Client: The target is the head-tail adaptor protein from Burkholderiales.

Target sequence: MRLYGTSKLAKFAEAHPSSRGPLATWQLEVEEATWSGPDAVRARYLTAVVEPIRVVFNIKDLYKIDVTTRFERGVLLVENVWAVTLAPALRRSANSAAMGSRA

Starting nanobody: QVQLQESGGGLVQPGGSLRLSCSASGSIDDDDRVGWYRQALGKQRELVANIVIDIFIDYIDSVKGRFTISRDNAKNMVYLQMNSLKPEDTAVYFCNAEVYQAGGTPSSTDYWGQGTQVTVSS

Modelled complex:
Amino acid sequence: MRLYGTSKLAKFAEAHPSSRGPLATWQLEVEEATWSGPDAVRARYLTAVVEPIRVVFNIKDLYKIDVTTRFERGVLLVENVWAVTLAPALRRSANSAAMGSRA
Amino acid sequence: QVQLQESGGGLVQPGGSLRLSCSASGSIDDDDRVGWYRQALGKQRELVANIVIDIFIDYIDSVKGRFTISRDNAKNMVYLQMNSLKPEDTAVYFCNAEVYQAGGTPSSTDYWGQGTQVTVSS
């Protein structure tokens, strides 16, 4: 696929150095890919949110990449890149769910 | 910080043409989405057109074939060529830029101009 908007990946990696490797791996895979439609993306990226002209990729549960897709033209555009918040609320549910799960 | 300034609005007869210009001060990258919105009296602001690079271009159906968005990144300018103008095109036209800023979630910030009035008299 031809990938546009890669300056956003570079800017994010400067602000989040730990993301540099994972984002570079993702970029290489997208550039090498020959996806013919949304189903090809779903088959490769099981955690991605896939719509007809939009994909939100989940990278190692740490980063999200929002992408506009034009599969008929073989192009993708990076719209946004951000870090997933790893707040304590993601962990606290284990205790609260155990208390409620007996119902 | 990004500042946007529109120009080129005015009064025009039906069937006439206008060219809107938007001057940006500050850093807008080629892959940031820029566009034009309009707001008619008593109505909600609506998208008219947007552009990313010269590849991802979208128009609302009511302006397709009549309006053309373009961008000159070297001059930091966005244009809207409006042909075959109709009374229903009467509105304040706003320039918009969605600028990516790393470090937040989601990381885009919207910048708006003050608007330019377009009036198509019947």

Consultant: Every structure and binding effect discussed here is computed, not measured.

Client: Numbering sequentially along the nanobody, what about R to K at position 33, I to T at 55, F to E at 56 and S to R at 108?

Consultant: R33, in CDR1, forms a salt bridge with target E79. In CDR2, I55 lies against target Y4, and F56 against target Y4, T68, R70, V75 and L77. S108, in CDR3, grazes target E79 and N80. The set is predicted to destabilize the complex greatly, leaving no reliable pose. A charge on that largely nonpolar patch may be costly, though no replacement is isolated.

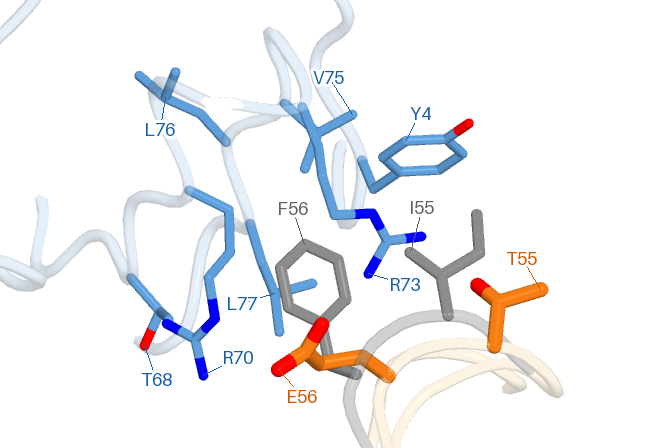
F to E at position 56 and I to T at 55, overlaid on the parent's pose near target Y4, V75 and L77, with old side chains gray, new ones orange and target residues blue. Each close-up shows one of several predicted models, with close polar atoms joined by dashes; some don't hold up in repeat predictions, and the text doesn't count them.

Client: And T to P at position 105?

Consultant: T105, in CDR3, has no lasting target contact. Predicted stability is essentially unchanged. Proline makes none either, and the starting design remains the parent.

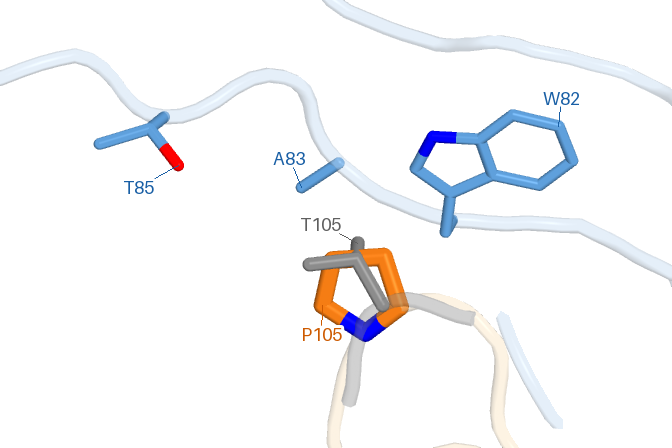
T to P at position 105, with target W82, A83 and T85.

Client: What does I to N at position 53 do?

Consultant: I53, in CDR2, rests on target Y4. This replacement is predicted to stabilize the complex, giving a new parent. N53 only brushes target Y4, G5 and L77, but the pose shifts: binder D29 gains a hydrogen bond to target S7, and binder D31 bonds to the backbone of target G5 and T6. The benefit probably comes from reseating CDR1.

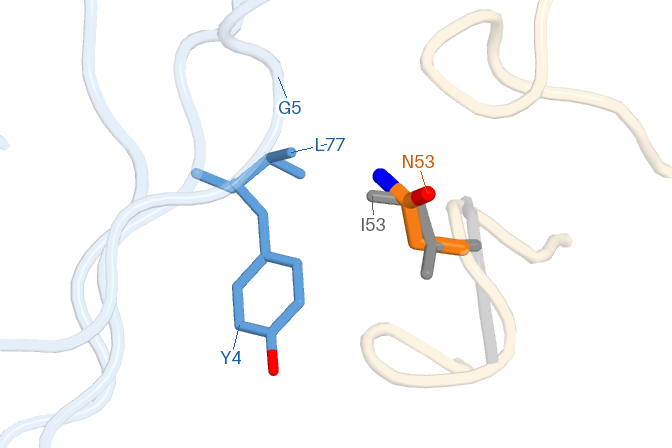
I to N at position 53, with the old binder overlaid on the new pose near target Y4, G5 and L77.

Client: How about T to P at position 105 on this parent?

Consultant: T105 still lacks a steady partner. The predicted effect is negligible, so the parent stays. Proline skims target L86, while binder D58 loses a contact with target A103.

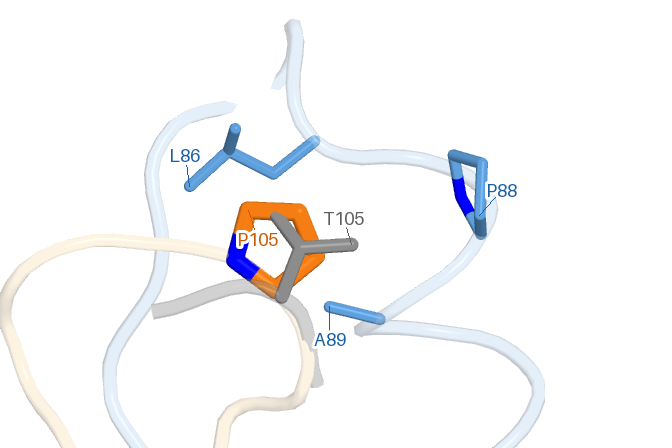
T to P at position 105, with target L86, P88 and A89.

Client: D to N at position 32, with D to P at 110?

Consultant: D32 grazes target K8, and D110 has no regular contact. Together they are predicted to destabilize the complex and are dropped. Neither new residue engages the target, and binder D58 leaves target A103. The contacts explain little, though proline might strain CDR3.

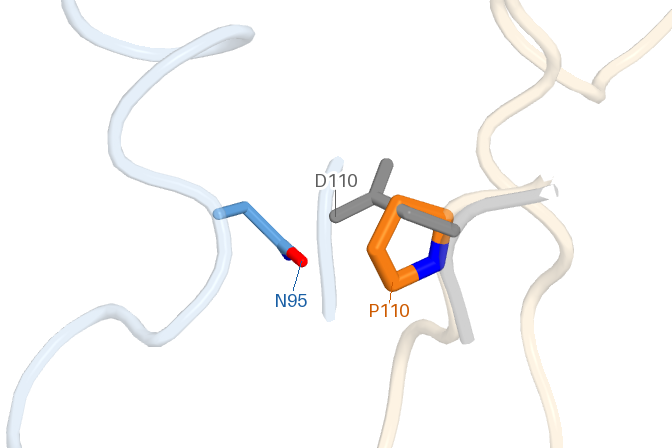
D to P at position 110, with target N95.

Client: What about R to Q at position 33?

Consultant: R33 pairs with target E79 and, in this parent, also hydrogen-bonds to target S101. Glutamine is predicted to destabilize the complex severely. It keeps neither partner, and the pose moves. Being shorter and neutral, it cannot supply the salt bridge that seems to anchor CDR1, so arginine stays.

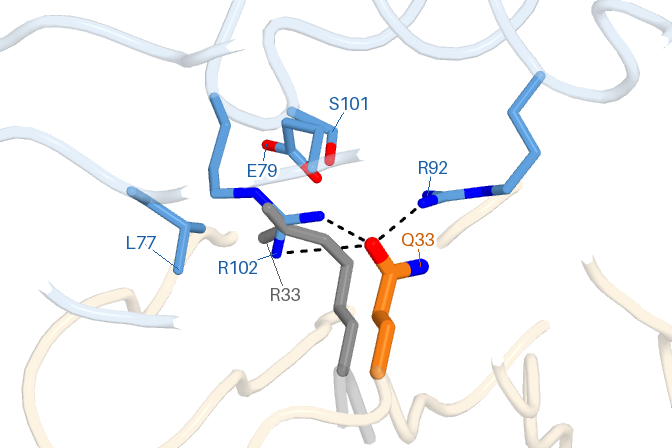
R to Q at position 33, with target L77, E79 and S101.

Client: And G to L at position 103?

Consultant: G103, in CDR3, lightly touches target H16. Predicted stability stays about level, and the parent is retained. Leucine settles on target A15, but the pose shifts, parting binder A102 from target F12 and binder D58 from target A103. Gains and losses may cancel.

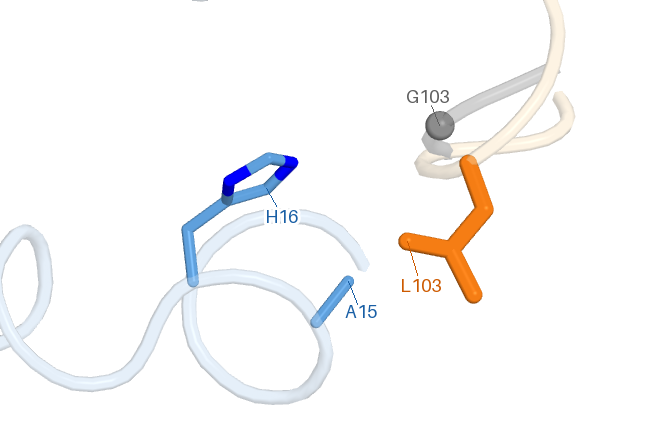
G to L at position 103, with target A15 and H16.

Client: I to Y at position 55, plus D to N at 58?

Consultant: I55 contacts target Y4 and makes a backbone hydrogen bond to target R73. D58 forms a salt bridge with target R70 and touches target A103. The pair is predicted to stabilize the complex, and this design becomes the parent. In a shifted pose, Y55 spreads over target Y4, R73 and V75, while N58 only grazes target R70. The ring's broader packing may outweigh the lost salt bridge, but the replacements cannot be separated.

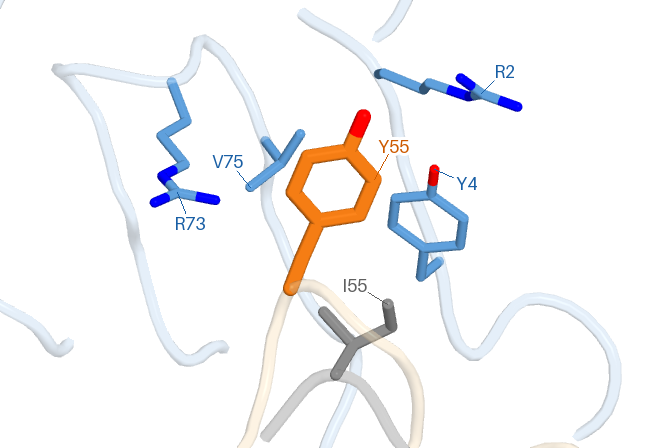
I to Y at position 55, with target R2, Y4, R73 and V75.

Client: What happens with F to I at position 56?

Consultant: F56 now covers target Y4, T68, R70, V75, L76 and L77, all on strands. Isoleucine is predicted to destabilize the complex sharply and is discarded. It reaches only target Y4 and L77, and as the pose moves, binder Y55 loses target R73 and V75. Hydrophobicity alone seems insufficient, as a smaller, branched side chain cannot cover what the flat ring does.

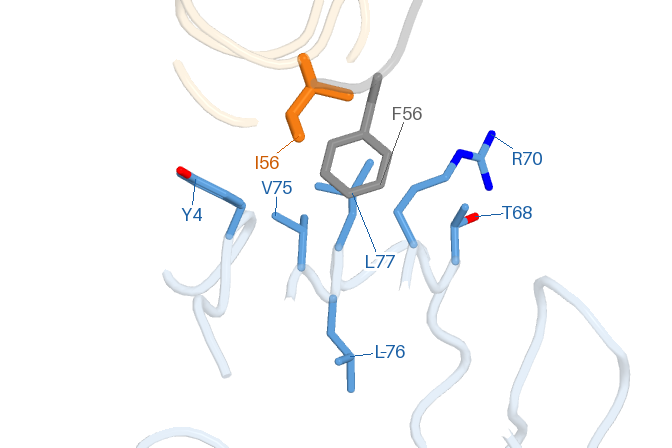
F to I at position 56, with target Y4, T68, R70, V75, L76 and L77.

Client: Take D to N at position 31, A to L at 102, S to F at 107 and S to T at 108.

Consultant: D31 hydrogen-bonds along target G5 to K8. A102 sits against target K11 and F12, S107 brushes target N80 and W82, and S108 is free. This combination is predicted to destabilize the complex, so the parent stands. L102 adds target A15, and F107 lies on target W82 and L86. But N31 merely rests on target G5, and binder D29 loses its salt bridge to target K11. The added packing apparently cannot repay those polar losses.

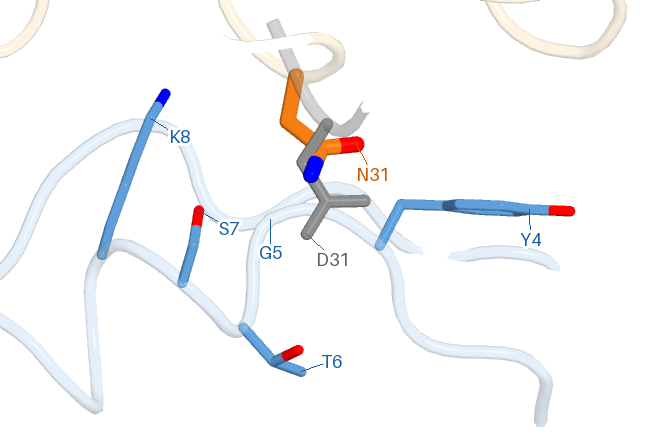
D to N at position 31, with target G5, T6, S7 and K8.

Client: F to S at position 56, with A to I at 102?

Consultant: F56 covers the strand patch, and A102 meets target K11 and F12. A large destabilization of the complex is predicted, with no dependable pose, and neither is kept. Losing the ring is the likely cause, although isoleucine could also crowd the target helix.

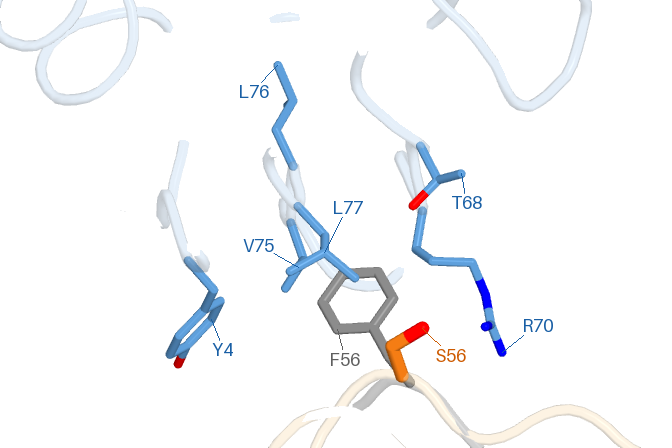
F to S at position 56, with target Y4, R70, V75 and L77.

Client: What of D to V at position 31, V to F at 52, Y to K at 55 and Y to V at 100?

Consultant: D31 bonds to target G5 through K8, V52 touches target L77, and Y55 covers target Y4, R73 and V75. Y100 lies against target K8, K11, N80 and V81, hydrogen-bonding to the last one's backbone. These are predicted to destabilize the complex heavily and are set aside. No trustworthy pose emerges, and with so much altered, the cause cannot be assigned.

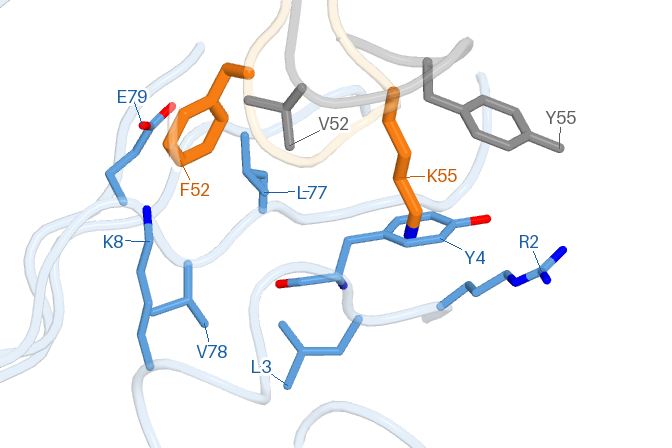
Y to K at position 55 and V to F at 52, overlaid on the parent's pose near target R2, Y4 and L77.

Client: Y to D at position 55, with F to Y at 56?

Consultant: These neighboring rings share target Y4 and V75. The design is predicted to destabilize the complex markedly, so both remain as they were. In a shifted pose, D55 forms a salt bridge with target R2 and a hydrogen bond to target Y4, but gives up target R73 and V75. Y56 bonds to target R70 but loses target T68 and L76. New polar bonds seem a poor trade for packing here.

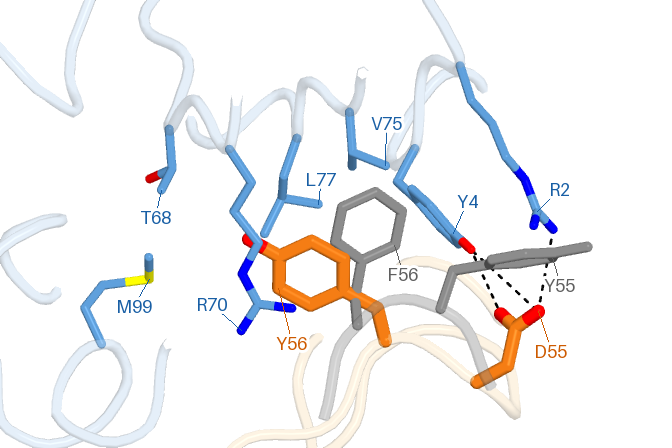
Y to D at position 55 and F to Y at 56, with the old binder overlaid on the new pose near target R2, Y4, R70 and V75.

Client: How about D to T at position 29, T to P at 105, S to L at 108 and D to N at 110?

Consultant: D29 bonds to target S7 and pairs with target K11, while the others have no steady contacts. The group is predicted to stabilize the complex and is carried forward. T29 only grazes its former partners, P105 brushes target L86 and A87, L108 skims target E79, and N110 stays free. The pose shifts, letting binder N50 and N58 hydrogen-bond to the backbone of target S101. That may be the benefit, despite binder E98 approaching the like-charged target E79. No single replacement earns the credit.

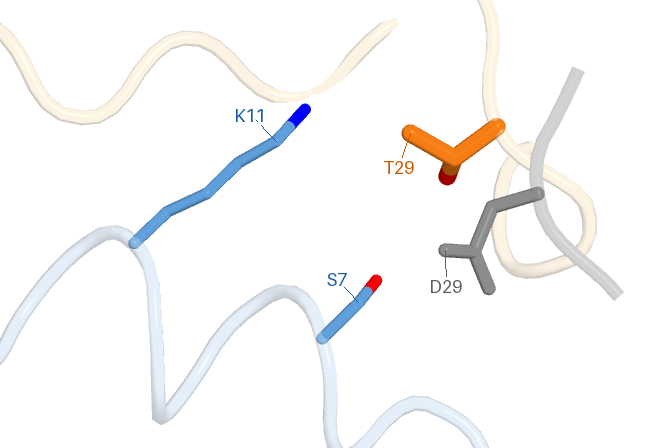
D to T at position 29, with target S7 and K11.

Client: P to T at position 105, with L to P at 108?

Consultant: P105 lightly meets target L86 and A87, and L108 target E79. The prediction is that they destabilize the complex, so the parent holds. Both new residues graze target N80. Binder P106 gains a backbone bond there but leaves target F12, and binder D31 loses its bond to target T6. Since position 105 made little difference alone earlier, proline at 108 may be reshaping the loop.

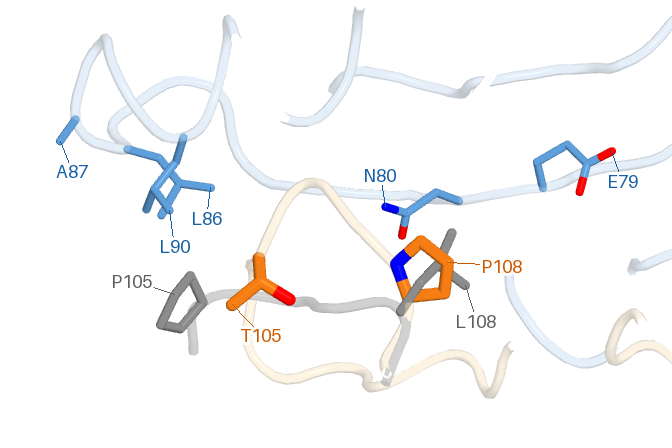
P to T at position 105 and L to P at 108, with target E79, N80, L86 and A87.

Client: And D to Y at position 31, with P to Y at 106?

Consultant: D31 bonds along target G5 to K8, and P106 nestles against target F12 and W82. The tyrosines are predicted to destabilize the complex strongly. Y31 lies on target Y4 and G5, retaining only its backbone bond to target K8, while Y106 moves to target L90. Either the lost hydrogen bonds or the lost packing could be responsible.

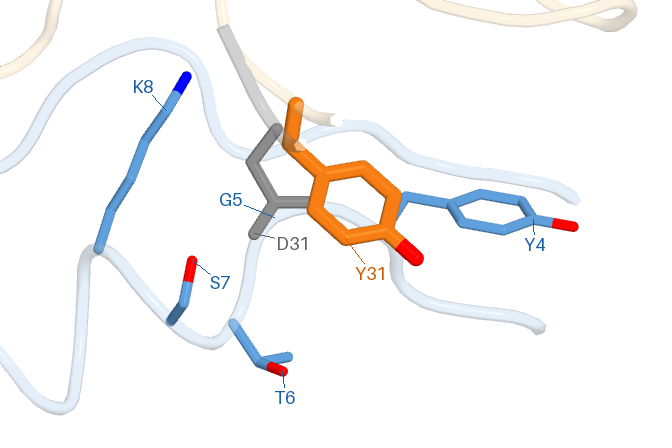
D to Y at position 31, with target Y4, G5, S7 and K8.

Client: Which design comes out best overall?

Consultant: The one carrying T29, N53, Y55, N58, P105, L108 and N110. It is predicted to stabilize the complex greatly relative to the start, with a confidently modelled interface.

Final sequence: QVQLQESGGGLVQPGGSLRLSCSASGSITDDDRVGWYRQALGKQRELVANIVNDYFINYIDSVKGRFTISRDNAKNMVYLQMNSLKPEDTAVYFCNAEVYQAGGPPSLTNYWGQGTQVTVSS

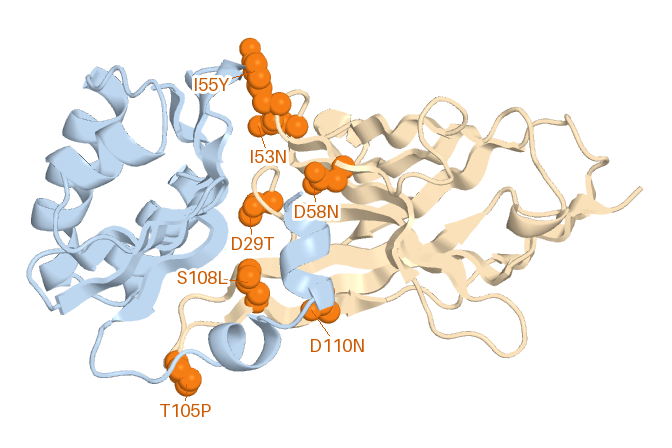
The whole final complex, with the target pale blue, the binder pale orange and side chains that differ from the start as orange spheres.

Client: What does this target want from a binder?

Consultant: The predictions favor phenylalanine at binder position 56, covering the strand patch around target Y4, V75 and L77, flanked by Y55 and V52. They favor arginine at 33, opposite target E79. Single replacements support F56 and R33 most directly. At 31 they favor aspartate, whose charge probably suits the exposed backbone amides at the start of the target helix near T6.

In the best model, binder Y100 lies against target K8, K11 and N80, binder P106 meets target F12 and W82, and binder N50 and N58 bond to the backbone of target S101. Asparagine is favored over isoleucine at 53, while 103 and 105 appear tolerant. The predictions argue against shrinking or charging the rings at 55 and 56, neutralizing 31 or 33, and adding CDR3 bulk at the expense of CDR1's hydrogen bonds.